Interviewer: The target is a bifunctional dihydroneopterin aldolase/dihydroneopterin triphosphate 2'-epimerase from an unclassified Candidatus Xiphinematobacter, possibly just one domain: MLEFPAEPQLSPFSVLEDDVIQIQGLSVCTRIGTTEEEHLFHQHLLLDLQIQPQSPFSAQKSTQPSVDYSALAQRIRSLCAVGQWRLMETLAAEISDTLLLEFPVKRLTLRIRKFVLPYAEFVAVQTTRER

The starting design is a 94-residue minibinder: SELEAIIEEIVEFVESAVEINKDRDFSDSIEFSKKKEDGGWKRITVSISKNGDTAKLKFTVEDEDGVDTDEYESDIEEILENLEDRVRKALEKN

Co-folded model of the target and the binder:
């Protein structure tokens, strides 16, 4: 049996019991790093998200608010474009807090990949938050 | 060295995640992924979580031949006190 290396998967909540929106490979640019040199340039990051909306999909089409995933993605890109950050985990926390505050999201898993280490293809951090 | 740099980054990540989330439950992880010149690969994942008074630190080192997992469950102070030694042990045996 031949298996290819897989991208690390976001931890699903419970796919059998929950409605989930997935955004994979959201491209953002931001200033991130522990040195002043790293903050001179925007770096490219890829974000993956699994989003459990506050209301089931069936309720959203009739009477309940929905997660506007296009606005959500744009909010992330805007946050990253104007901010600067020292640590990936701080960026992950700020994005997660912002999304839980501004969107009808019950639970969020966020993964951020950074491609600048000479000894790795990428480094990634992942966080899971609930309302 | 490359190994020491990775150890240092993992230690900083775990310590930062604990501090950022000091007043709440959380589950965070960091991953390093590398493709080798011979077509092989390696992936190192370190997860840190807290649920109430119990913390869990999990190491997963995976390559094309298999996966090795180490897991520690204790209070957060014990996890942090033994963090660097456990990171080094997990990375050096692989």
């Amino acid at each position: 049996m031949l298996e290819f290396p897989a991208e690390p998967q976001l931890s699903p909540f419970s796919v059998l019991e929950d409605d989930v929106i997935q955004i994979q490979g959201l491209s953002v640019c931001t200033r991130i790093g522990t040195t002043e040199e790293e903050h001179l340039f925007h770096q490219h990051l890829l974000l993956d998200l699994q989003i459990q909306p506050q209301s089931p999909f069936s309720a959203q089409k009739s009477t309940q608010p929905s997660v506007d995933y296009s606005a959500l993605a744009q909010r992330i890109r805007s946050l990253c474009a104007v901010g600067q950050w020292r640590l990936m985990e701080t960026l992950a926390a700020e994005i997660s807090d912002t999304l839980l505050l501004e969107f009808p999201v019950k639970r969020l898993t966020l993964r951020i990949r950074k491609f600048v280490l000479p000894y790795a293809e990428f480094v990634a951090v992942q966080t899971t938050r609930e309302r | 060295s490359e190994l020491e740099a990775i150890i240092e980054e993992i230690v900083e990540f775990v310590e930062s995640a604990v501090e950022i989330n000091k007043d709440r439950d959380f589950s965070d992880s960091i991953e390093f992924s590398k493709k080798k010149e011979d077509g092989g690969w390696k992936r190192i994942t370190v997860s840190i979580s807290k649920n109430g008074d119990t913390a869990k630190l999990k190491f997963t080192v995976e390559d094309e031949d298999g996966v090795d997992t180490d897991e520690y469950e204790s209070d957060i102070e014990e996890i942090l006190e033994n963090l660097e030694d456990r990171v080094r042990k997990a990375l050096e045996k692989n």

Where do they meet?

Designer: The binder's first strand pairs with the target's backbone from Glu121 to Thr128. Its first helix lies against target Arg86, Leu87, Glu89 and Tyr119. All structures and binding changes here are computed from modelled interfaces, and none is measured.

Interviewer: What happens with Glu31→Leu + Phe32→Trp?

Designer: Binder Glu31 has a salt bridge to target Arg111, a contact with Phe122 and a backbone hydrogen bond with Ala124. Binder Phe32 rests on target Leu117 and Val123. The pair is far inferior by the score to the parent sequence, the best design so far. No reliable binding arrangement emerges; lost charge pairing or an oversized ring could be responsible.

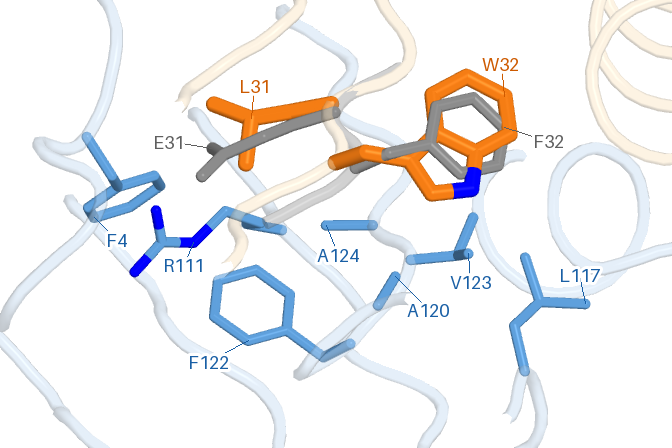
Glu31→Leu + Phe32→Trp near target Arg111, Leu117 and Val123, with old side chains gray, new ones orange and target residues blue. Throughout, dashed lines are the polar contacts of just the one model drawn; the text goes by what most predictions agree on, which may be fewer bonds.

Interviewer: And Ser27→Ile?

Designer: Binder Ser27 makes a backbone hydrogen bond with target Thr128. The swap comes out ahead in the prediction and joins the parent sequence. The bond is unchanged, so contacts don't explain the gain, though isoleucine's preference for strands may help.

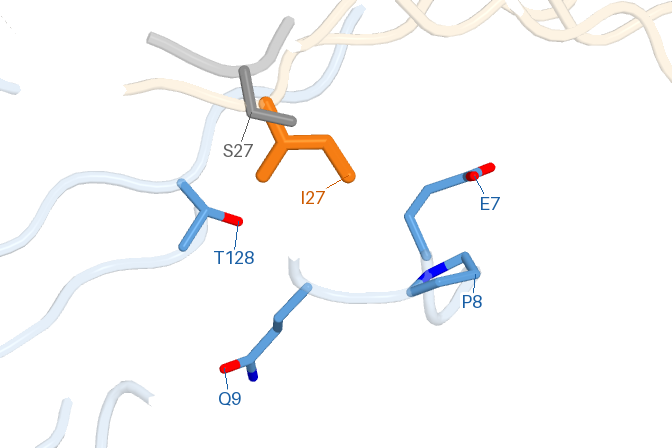
Ser27→Ile beside target Gln9 and Thr128.

Interviewer: How about Glu9→Ile + Glu31→Val?

Designer: Binder Glu9 only grazes target Leu117, Tyr119 and Val123, while Glu31 pairs with Arg111. This step is computed to be unfavorable. Ile9 reaches target Leu117, but Val31 keeps only the backbone bond, and binder Ala5 leaves Tyr119. The missing salt bridge may outweigh the added packing.

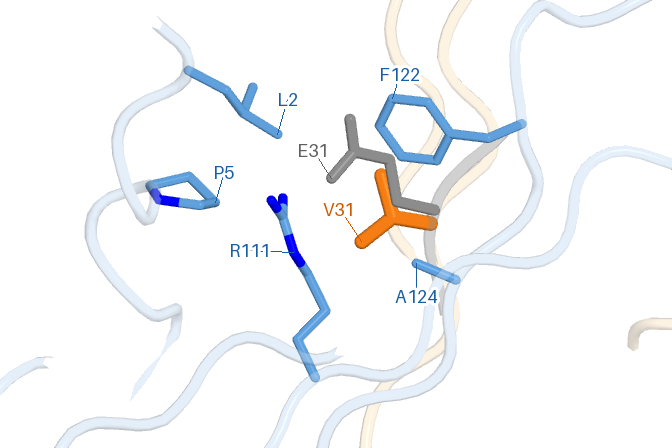
Glu31→Val near target Arg111, Phe122 and Ala124.

Interviewer: What of Glu2→Asp + Ser33→Pro?

Designer: Binder Glu2 leans on target Tyr119. Binder Ser33 touches target Phe122 and bonds with its backbone and that of Glu121. The pair is predicted to be strongly deleterious, with no dependable placement. Proline lacks an amide hydrogen, which could disrupt strand pairing.

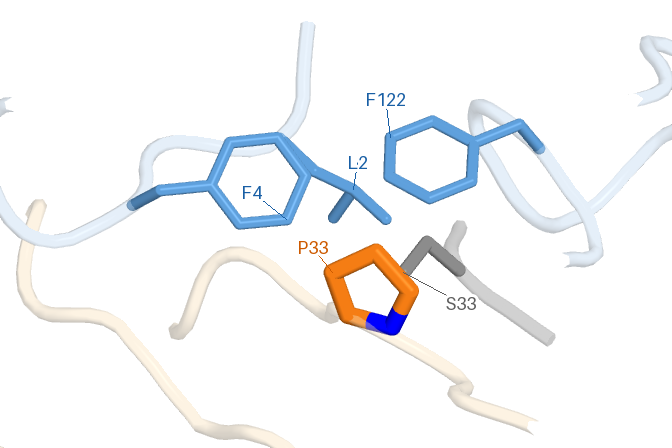
Ser33→Pro near target Phe4 and Phe122.

Interviewer: And Ile20→Tyr + Glu31→Met?

Designer: Binder Ile20 sits against target Glu89, and Glu31 against Arg111. The variant comes out far behind in the prediction, and its position is uncertain. Tyrosine may crowd the helix contact, and methionine cannot form a salt bridge.

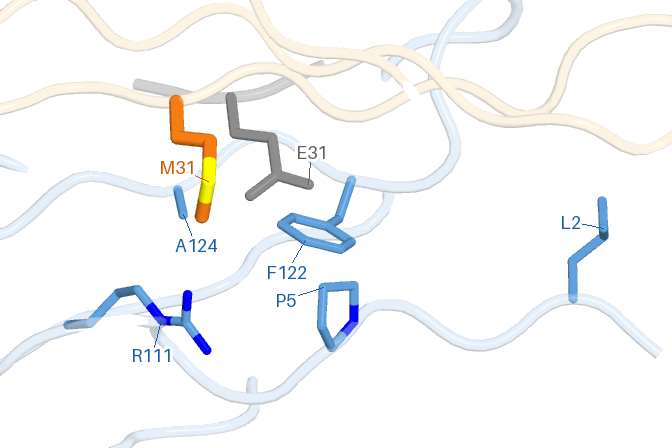
Glu31→Met near target Arg111 and Ala124.

Interviewer: What does Phe13→Asn + Glu31→Tyr do?

Designer: Binder Phe13 covers target Glu89 and Val125, and Glu31 again starts out paired with Arg111. The result is computed to be highly unfavorable, with no trustworthy complex. Losing both a hydrophobic ring and a charge pair is a plausible cause.

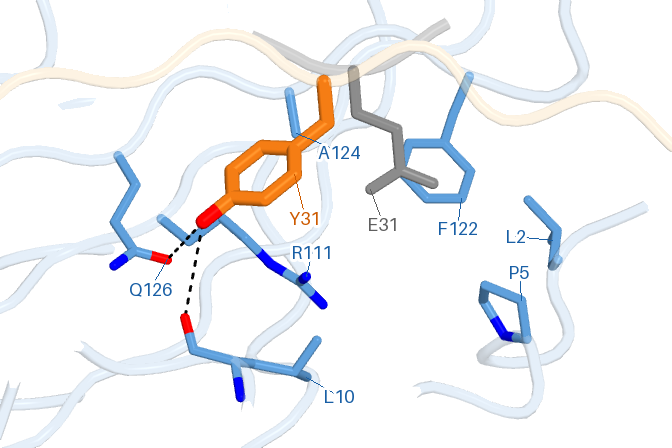
Glu31→Tyr near target Arg111, Phe122 and Gln126.

Interviewer: And Ser33→Pro alone?

Designer: Binder Ser33 holds the backbone of target Glu121 and Phe122. The swap is far inferior by the score, and the binder has no convincing placement. Proline alone is enough to upset this parent sequence, probably by removing a hydrogen bond donor.

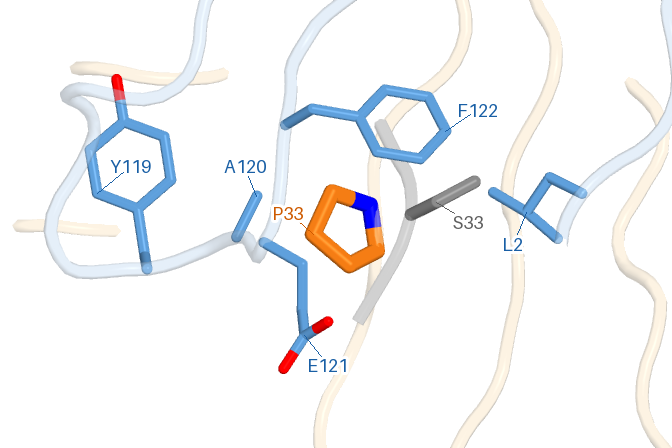
Ser33→Pro, overlaid on the parent sequence's pose, near target Glu121 and Phe122.

Interviewer: How does Phe13→Ser + Ile20→Leu fare?

Designer: Both original binder residues touch target Glu89, and Phe13 also meets Val125. The pair falls far behind in the prediction. Leu20 still touches Glu89, and Ser13 hydrogen-bonds to it while binder Ser16 stops doing so. Position 13 loses Val125, suggesting that a small polar group cannot replace the ring's packing.

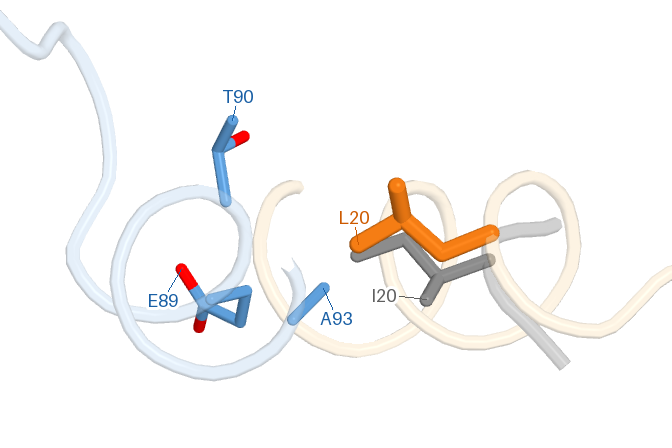
Ile20→Leu near target Glu89, Thr90 and Ala93.

Interviewer: What about Asp28→Trp + Ser33→Pro?

Designer: Binder Asp28 touches and hydrogen-bonds to target Thr127, while Ser33 pairs with Glu121 and Phe122. This step is predicted to be beneficial, and both swaps enter the parent sequence. Trp28 spans target Glu89 and Thr127. Pro33 retains the Glu121 bond and the packing on Phe122, and binder Lys35 gains a bond to Glu121. Since proline scores poorly alone, tryptophan's broad surface probably compensates, though Trp28 is never assessed separately.

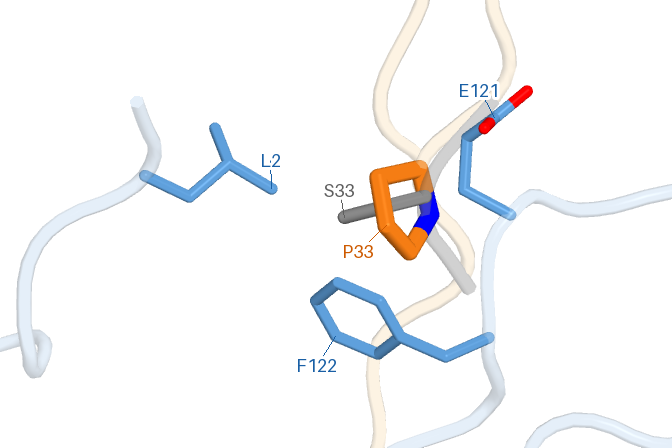
Ser33→Pro beside target Glu121 and Phe122.

Interviewer: And Glu31→Met + Ser47→Phe?

Designer: Binder Glu31 engages target Arg111, Phe122 and Ala124; Ser47, on the second strand, has no lasting target contact. The pair is computed to be very unfavorable and yields no reliable complex. The lost charge is again a suspect, although the added ring could also interfere.

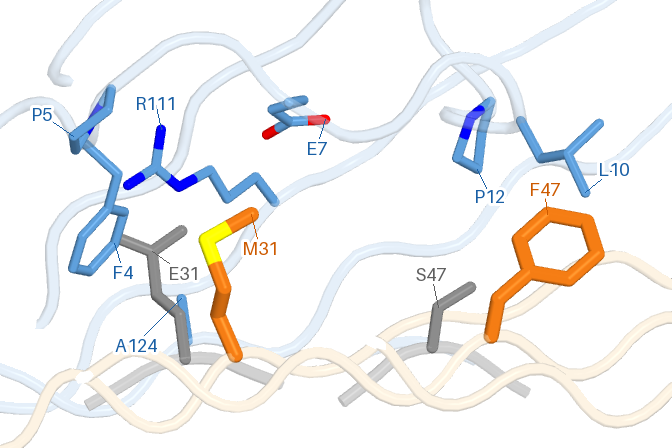
Glu31→Met + Ser47→Phe near target Pro5, Leu10 and Arg111.

Interviewer: What comes of Lys34→Ile + Asp53→Asn?

Designer: Binder Lys34 brushes target Tyr119, Ala120 and Glu121, and Asp53 lies in a loop without steady target contact. The variant is superior by the score and becomes the parent sequence. Neither new side chain makes a firm contact, but binder Lys35 gains a backbone bond with target Tyr119 as a few packing contacts elsewhere fade. Isoleucine may steady the strand, though neither swap can be credited individually.

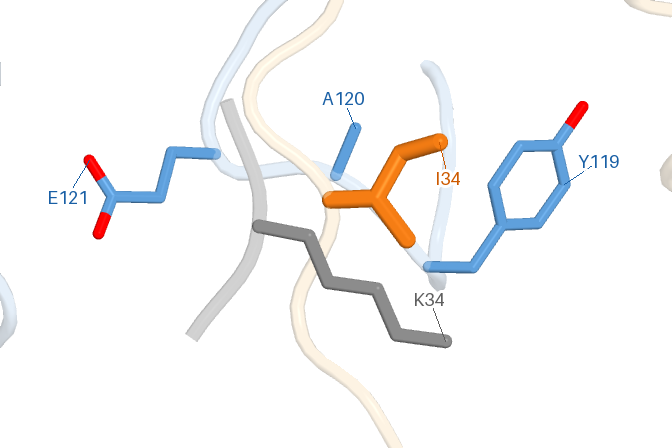
Lys34→Ile near target Tyr119, Ala120 and Glu121.

Interviewer: And Glu9→Asp + Glu12→Arg?

Designer: Binder Glu9 now skims target Met88 and Val123; Glu12 has a salt bridge to Arg86 and rests on Leu87. The pair is predicted to be neutral, so the parent sequence stays. Asp9 makes no steady contact, and Arg12 keeps only Leu87. That salt bridge seems dispensable.

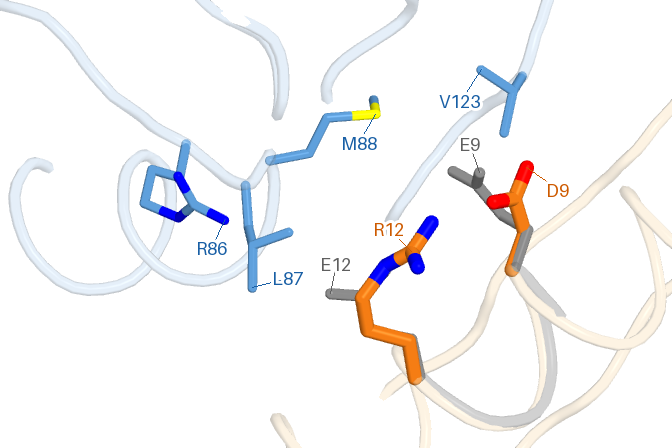
Glu9→Asp + Glu12→Arg near target Arg86, Leu87 and Met88.

Interviewer: How about Ile20→Lys + Asp25→Ser?

Designer: Binder Ile20 now lies on target Glu89 and Ala93, while Asp25 has no stable target partner. This step is predicted to be strongly deleterious. Ser25 finds no partner either, and Lys20 merely grazes target Thr90. Despite the nearby glutamate, the site appears to favor packing over positive charge.

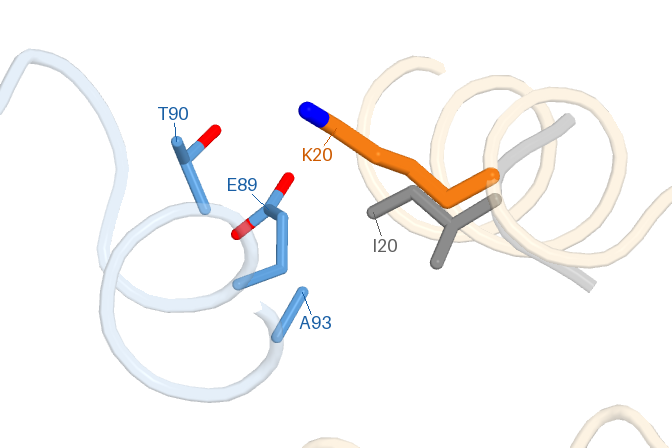
Ile20→Lys near target Glu89, Thr90 and Ala93.

Interviewer: And Glu2→Asn + Ile20→Val?

Designer: Binder Glu2 touches target Tyr119, and Ile20 touches Glu89 and Ala93. The prediction puts this pair far behind. Asn2 keeps its contact, but Val20 scarcely reaches Ala93 and loses Glu89. Valine may simply be too short.

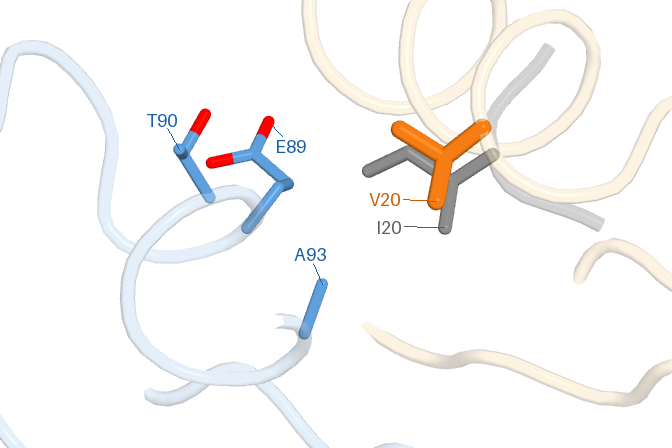
Ile20→Val near target Glu89 and Ala93.

Interviewer: What does Glu31→Asp do?

Designer: Binder Glu31 has its salt bridge to target Arg111 and backbone bond with Ala124. The swap is about level by the score and is not kept. Asp31 preserves both interactions, suggesting that charge matters more than length here.

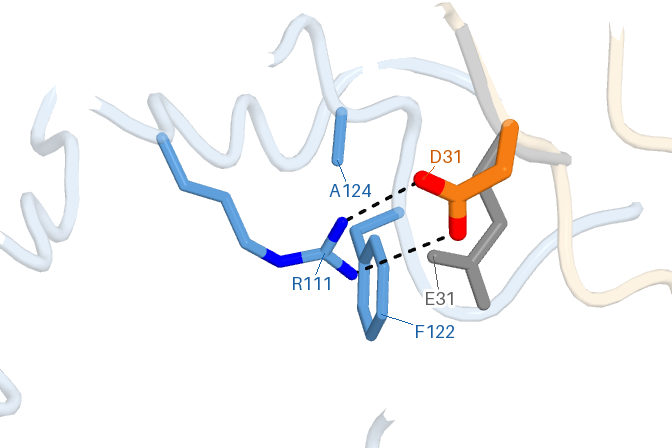
Glu31→Asp near target Arg111 and Ala124.

Interviewer: And Phe13→Tyr?

Designer: Binder Phe13 lies against target Glu89 and Val125. The swap is computed to be highly unfavorable. Tyr13 touches both, but binder Glu12 loses Arg86 and Leu87, and Lys35 loses its bond with Tyr119. The extra hydroxyl may fit poorly and shift the binder.

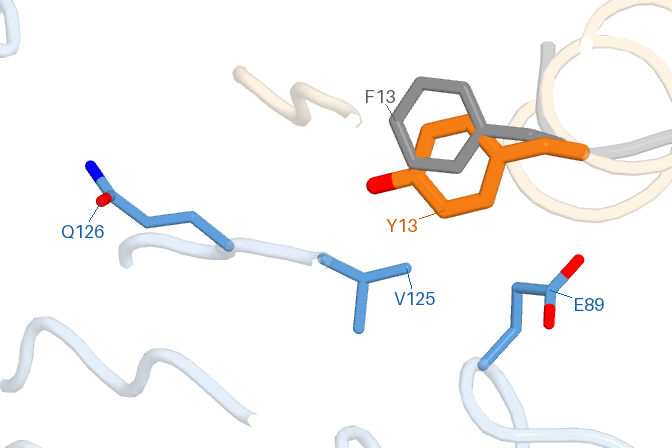
Phe13→Tyr near target Glu89, Val125 and Gln126.

Interviewer: Which design is best overall?

Designer: The one carrying Ser27→Ile + Asp28→Trp + Ser33→Pro + Lys34→Ile + Asp53→Asn. It is far superior to the start by the score, with a confidently predicted interface.

Its sequence is: SELEAIIEEIVEFVESAVEINKDRDFIWSIEFPIKKEDGGWKRITVSISKNGNTAKLKFTVEDEDGVDTDEYESDIEEILENLEDRVRKALEKN

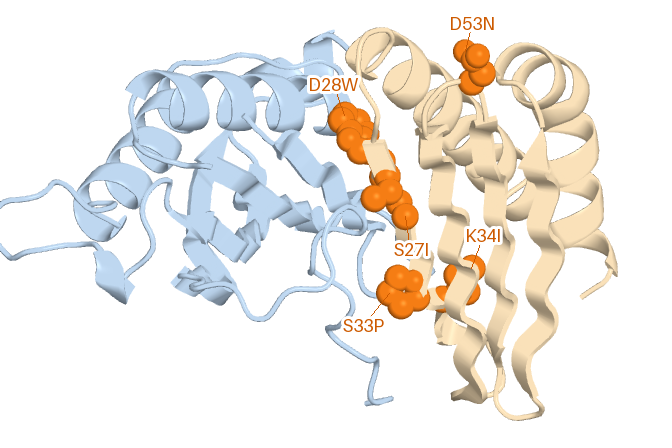
The whole final complex, with the target pale blue, the binder pale orange and side chains differing from the start as orange spheres.

Interviewer: So what does this target want from a binder?

Designer: The predictions favor a strand paired along target Tyr119 to Thr128, with isoleucine at binder position 27 and, as part of a paired swap, tryptophan at 28 over target Glu89 and Thr127. Binder Ile30 and Phe32 supply hydrophobic packing around target Val123, and position 31 suits glutamate or aspartate facing Arg111. On the helix, they favor phenylalanine at 13 against target Val125 and isoleucine at 20 against Glu89 and Ala93, while the charge at 12 looks flexible.

They disfavor polar groups at binder position 13, even tyrosine's hydroxyl, and proline at 33 without Trp28. Every variant that removes the charge at 31 or replaces Ile20 also scores lower, though each carries a second swap that may share the blame.